Notebook on a minibinder against FMN reductase

The surface covered here is a patch of FMN reductase from Bacteroidota, an enzyme that reduces flavin mononucleotide. One side is strongly basic: target residues K95, K98 and R102 lie on a helix, with R105 in a loop just beyond. L93, L94 and G101 belong to the same stretch. Beside it sits a second helical segment, A132, D133, Y134 and L135, which runs into a loop made of G136, M137 and N138. The patch therefore offers positive charge, one acidic residue, an aromatic ring and some greasy surface. The sequence shown may be one domain of the protein.

Target sequence: MPTLILHASARSNGNTWQVARRLSKELNADLVDLANYEIGFFRYDQSYPDTDDFIDFIEAKLLNYDEIVFASPVYWYTMSAQMKVFLDRISDLLKSHKDLGRRLRGKQMSVLSCANDAGSYEIFFLPFRLSADYLGMNYGQEWHGWVDDKEVKLIRL

The binder was an 83-residue minibinder. Its second helix and the loops on either side of it supplied most of the contacts. Binder W30 lay against L94, K98, G101, R102, Y134 and L135, and its backbone hydrogen-bonded to the backbone of Y134. Binder A29 and M33 also touched Y134. Acidic binder residues faced the basic side: E31 paired with R105, D34 and E36 with K95, and D39 with K98 and R102. Y37 rested on K98 and hydrogen-bonded to R102, while R19, on the first helix, formed a salt bridge with D133.

Starting sequence: GVKSLEEIKAEEDLRKVLRKVADKNGIAAWEIMDEEYNDLTLEDIEKLEKEAVEYARKNGYSEKVVEKARELFGKKRERKLAQ

The structures and the effects on binding alike were computed by a prediction model, and nothing here was measured. Each candidate was compared with the parent sequence, meaning the best design up to that point.

The first candidate carried the swap E51K, on the binder's third helix. It was predicted to be deleterious, and the parent sequence stayed as it was. E51 had no steady contact with the target, and the new lysine was not placed with confidence. The swap reversed a charge, but the contacts do not explain the loss.

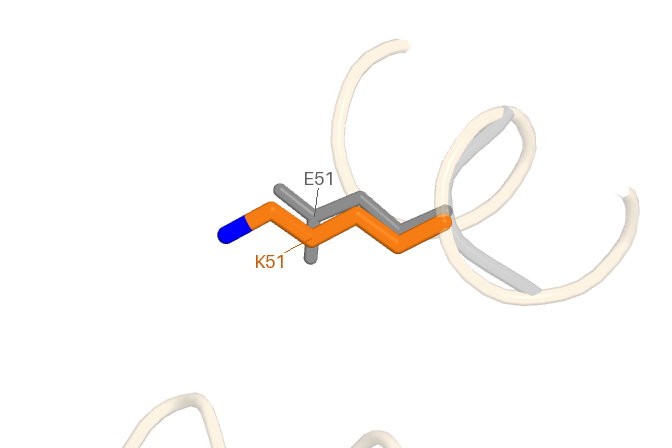
Close-up of E51K, with the old side chain in gray and the new one in orange; no target residue is close enough to be drawn. In every panel, a dashed line is a polar contact in that particular model; only those that persist from model to model count as bonds in the text.

Next came A29P, at the start of the binder's second helix. This swap was predicted to be strongly beneficial, and it became the new parent sequence. Both alanine and proline rested on target Y134. The visible change was at binder R19, which now also touched G136 and hydrogen-bonded to N138 and to the backbone of M137. Proline is more rigid than alanine, and that may suit this position, though this is an inference.

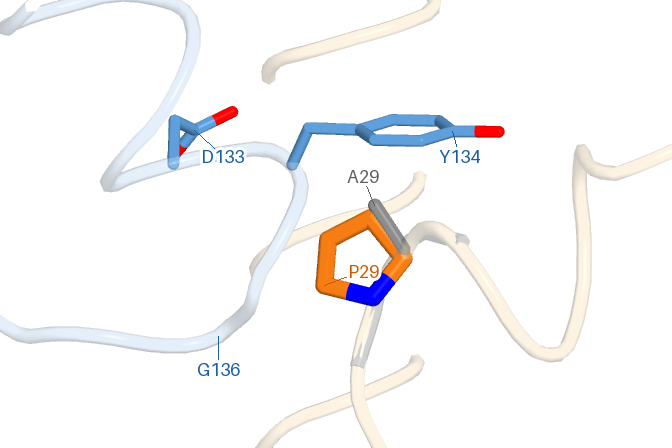
Close-up of A29P, with target residues D133, Y134 and G136.

The following candidate tested W30L, one position further along the same helix. The modelled interaction became much weaker, so the parent sequence was kept. Tryptophan had covered a broad area of both target helices and shared a backbone hydrogen bond with Y134; the leucine had no confident placement at all. Leucine is smaller and lacks an aromatic ring, so it probably could not fill the same space.

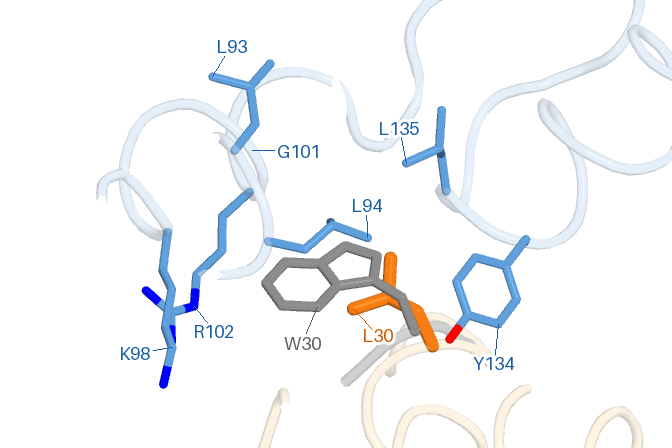
Close-up of W30L, with target residues L93, L94, K98, G101, R102, Y134 and L135.

G26E changed a binder loop residue just ahead of the second helix. It was predicted to be helpful, and the swap was carried forward into the parent sequence. The backbone at position 26 hydrogen-bonded to target R105 both before and after, and no new contact from the glutamate side chain was seen. A negative charge near a basic residue sounds favorable, but the listed contacts do not show that this was the cause.

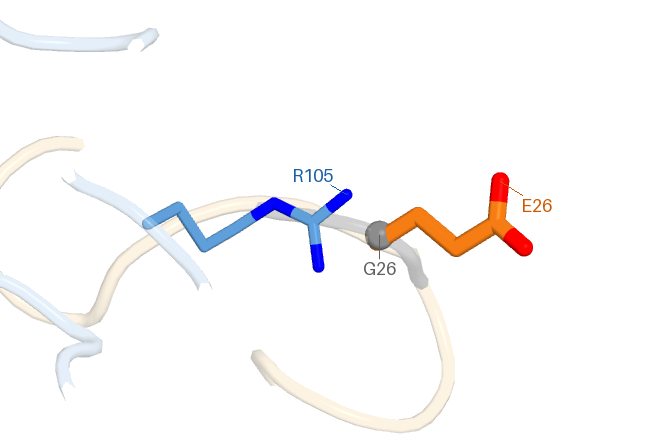
Close-up of G26E, with target residue R105.

The same position was then changed again, by E26D. The outcome was predicted to be strongly deleterious, and E26 stayed in the parent sequence. This was surprising on contacts alone: the backbone hydrogen bond to R105 remained, and the aspartate even gained a salt bridge with that arginine. Aspartate carries the same charge on a shorter side chain, yet nothing in the contacts accounts for so large a loss. An added salt bridge is no guarantee of a better predicted interface.

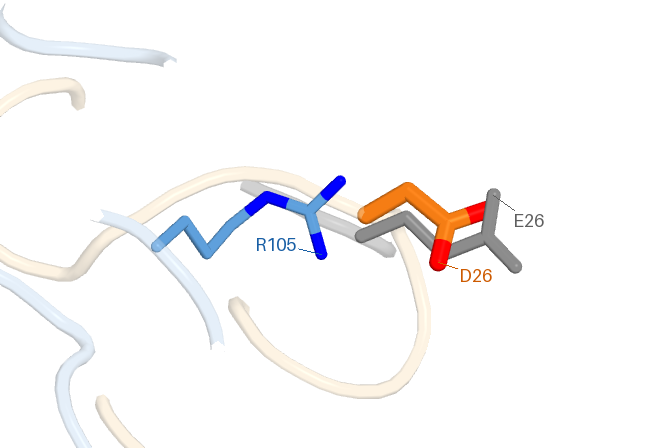
Close-up of E26D, with target residue R105.

E36R came next, in the loop after the second helix. It was predicted to be harmful, and the parent sequence did not change. E36 had formed a salt bridge with target K95, whereas the arginine placed a second positive charge close to that lysine. Repulsion between like charges is the likely reason.

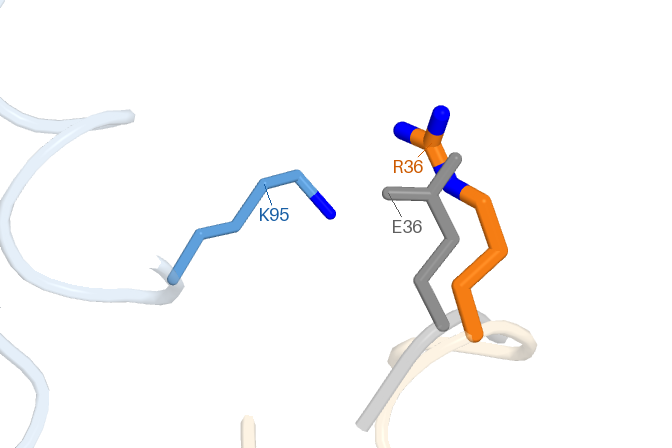
Close-up of E36R, with target residue K95.

A paired candidate joined I27L + E36D, one swap in each loop flanking the second helix. Together they were predicted to be deleterious, leaving the parent sequence in place. The aspartate kept the salt bridge with K95, and both isoleucine and leucine made only slight contact with R105. What disappeared was the backbone hydrogen bond from binder E26 to R105. That loss may have contributed, but the pair was not separated, so neither swap can be blamed.

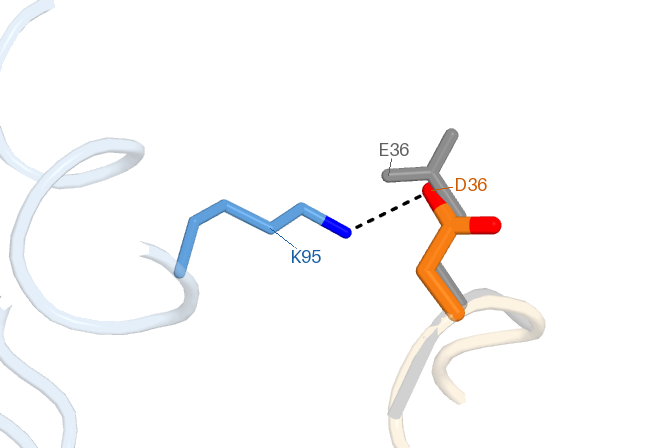
Close-up of E36D, with target residue K95.

E26Q returned to the loop position facing R105. The swap was predicted to be neutral, and the parent sequence retained its glutamate. The backbone hydrogen bond to R105 was unchanged. Glutamine is close to glutamate in size but has no charge, which suggests that a negative charge at position 26 is not essential to the prediction.

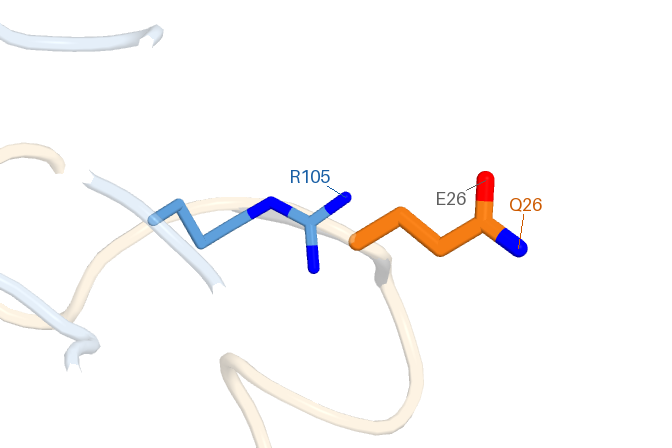
Close-up of E26Q, with target residue R105.

Another pair, E31P + E36S, altered two acidic binder residues, one within the second helix and one in the loop after it. The modelled interaction grew far weaker, and the parent sequence stood. E31 had by then been resting on target R102 and forming a salt bridge with it, and E36 had been paired with K95. Neither replacement was placed with confidence, and neither can carry the negative charge that was removed. Losing both charge pairs is a reasonable explanation, but the share of each swap is unknown.

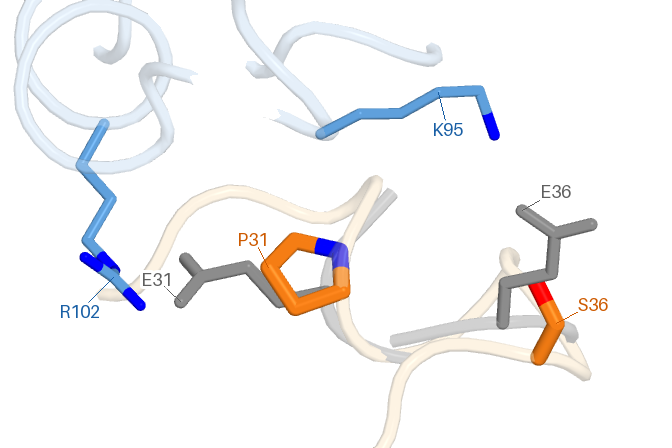
Close-up of E31P and E36S, with the variant laid onto the earlier design's pose and target residues K95 and R102.

R19Q + E26L combined a swap on the binder's first helix with one in the loop before the second. As a pair they were predicted to be strongly harmful, and the parent sequence was retained. R19 had a salt bridge with D133, contact with G136, and hydrogen bonds to N138 and the backbone of M137; the glutamine kept only slight contact with D133. At position 26 the backbone hydrogen bond to R105 survived. The loss of positive charge opposite D133 probably mattered, though the leucine was not tested alone.

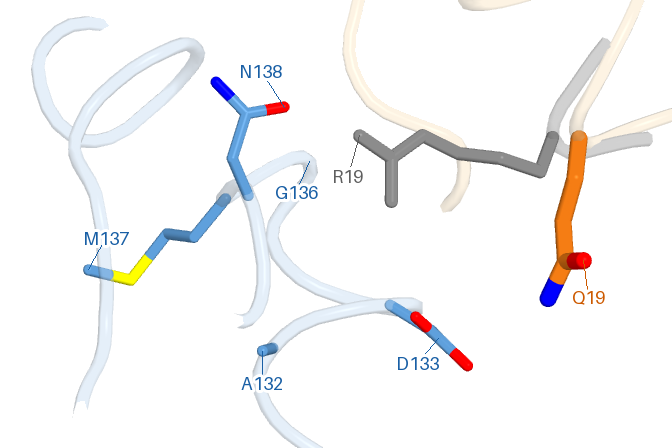
Close-up of R19Q, with target residues A132, D133, G136, M137 and N138.

The candidate E26A + E31Q touched that loop position again, along with the second helix. It was predicted to be deleterious, so the parent sequence remained. The backbone at position 26 still hydrogen-bonded to R105. Q31 still rested on R102 but, being uncharged, lost the salt bridge. That may explain some of the drop, although the two swaps were made together.

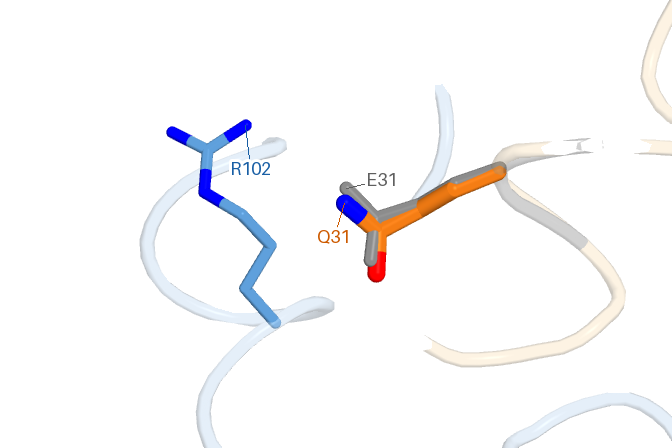
Close-up of E31Q, with target residue R102.

A28P sat in the loop immediately before the proline already at position 29. This swap was predicted to be severely deleterious, and A28 was kept. The alanine had made only slight contact with R105, Y134, L135 and G136. The new proline pressed on R102, and P29 gained contact with G136, but W30 and Y37 both came away from K98 and E31 no longer rested on R102. The bulkier residue may have disturbed its neighbors.

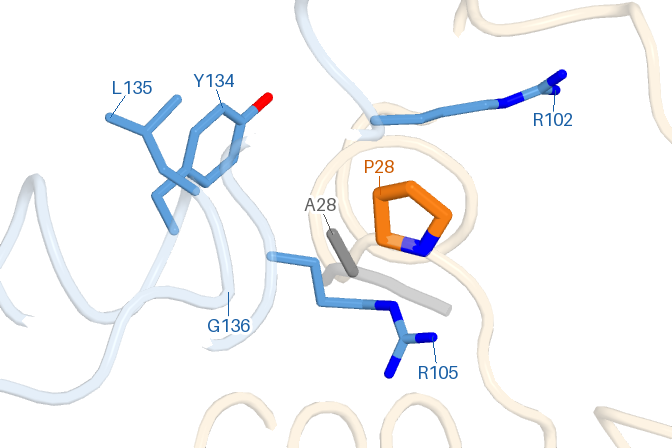
Close-up of A28P, with target residues R102, R105, Y134, L135 and G136.

P29V revisited the start of the second helix. The modelled interaction weakened greatly, and P29 stayed in the parent sequence. Valine still rested on Y134, just as proline had, so the contacts do not explain the result. Valine lacks proline's rigid ring, which fits the earlier inference without proving it.

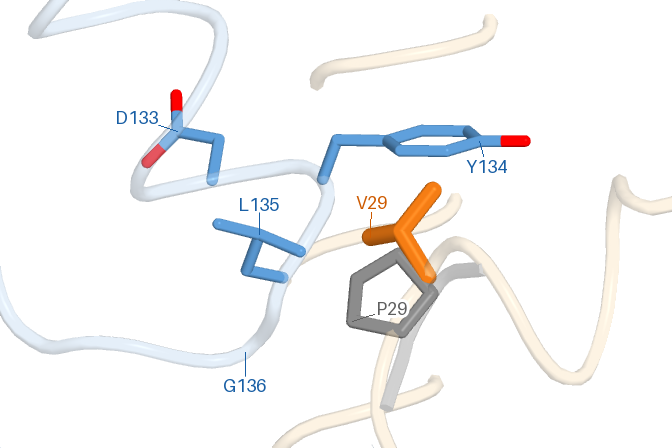
Close-up of P29V, with target residues D133, Y134, L135 and G136.

E35M + Y37N changed two residues in the loop after the second helix. The pair was predicted to be beneficial, and both swaps entered the parent sequence. Position 35 had no steady target contact with either residue. Y37 had rested on K98 and hydrogen-bonded to R102; the smaller, polar asparagine instead hydrogen-bonded to K98. The contacts do not clearly explain the gain, and neither swap can claim it alone.

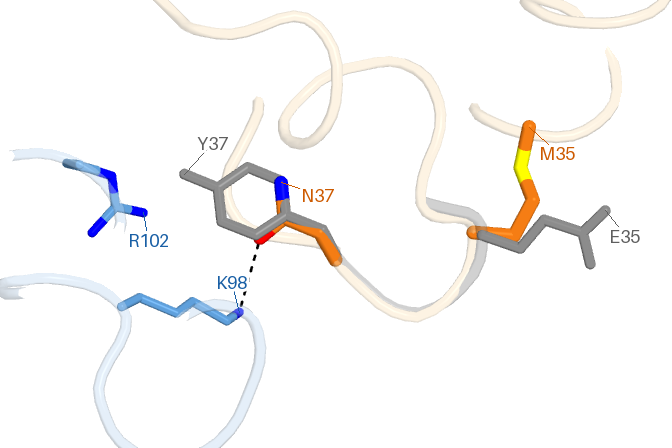
Close-up of E35M and Y37N, with target residues K98 and R102.

E31I put an uncharged, greasy side chain on the second helix opposite R102. It was predicted to be strongly harmful, and the parent sequence kept E31. The salt bridge vanished, leaving only slight contact with R102. R19 also lost its packing against D133, and N37 its hydrogen bond to K98. Isoleucine cannot pair with a positive charge, which is the probable reason.

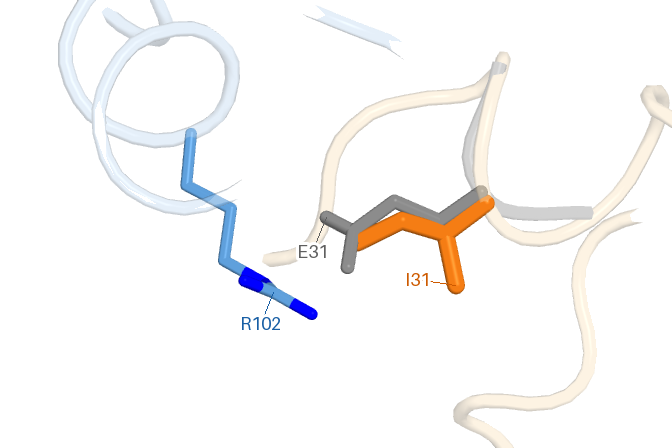
Close-up of E31I, with target residue R102.

A28F placed a large aromatic residue in the loop before the second helix. The swap was predicted to be highly deleterious, and the parent sequence was unchanged. Phenylalanine reached R102 and R105, but contacts were lost elsewhere: R19 with D133, E31 with R102, and N37 with K98. Its size probably came at the expense of those neighbors.

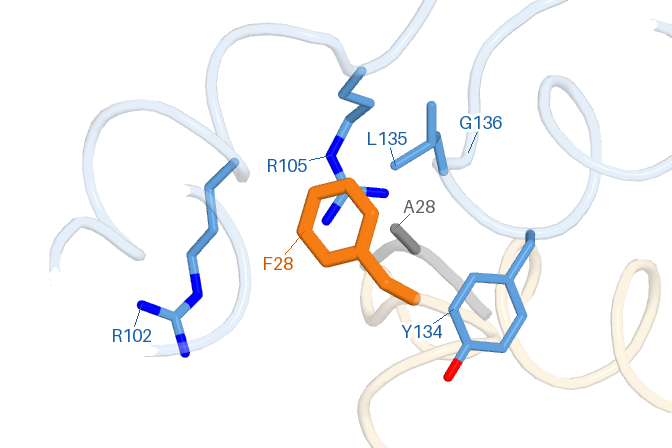
Close-up of A28F, with target residues R102, R105, Y134, L135 and G136.

The best design overall therefore carried G26E, A29P, E35M and Y37N, and its predicted binding was far better than that of the starting sequence.

Final sequence: GVKSLEEIKAEEDLRKVLRKVADKNEIAPWEIMDMENNDLTLEDIEKLEKEAVEYARKNGYSEKVVEKARELFGKKRERKLAQ

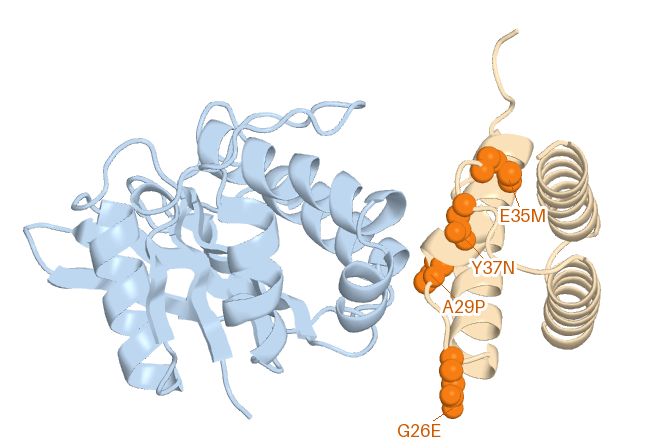
The whole final complex, with the target in pale blue, the binder in pale orange and the side chains that differ from the start as orange spheres.

Taken together, the predictions favor a binder that meets the basic side of this target with acidic residues. At position 31, glutamate opposite R102 was preferred to isoleucine; glutamine and proline also fared worse, but only in pairs. At position 36, glutamate opposite K95 was preferred to arginine, while aspartate and serine were tried only alongside other swaps. D34 and D39 made similar charge pairs but were never varied. Position 30 wants a large aromatic side chain, tryptophan rather than leucine. Position 29 favors proline over both alanine and valine, and position 28 favors a small alanine over proline or phenylalanine. Position 26 accepts glutamate or glutamine, with glycine worse and aspartate much worse. Arginine at position 19 appears valuable opposite D133, though its replacement was tested only in a pair. Methionine at 35 and asparagine at 37 are favored together, with their separate effects unknown. The predictions advise against positive charge near K95, bulk at position 28, and trusting a new contact by itself, since several candidates gained one and were still predicted to bind less well.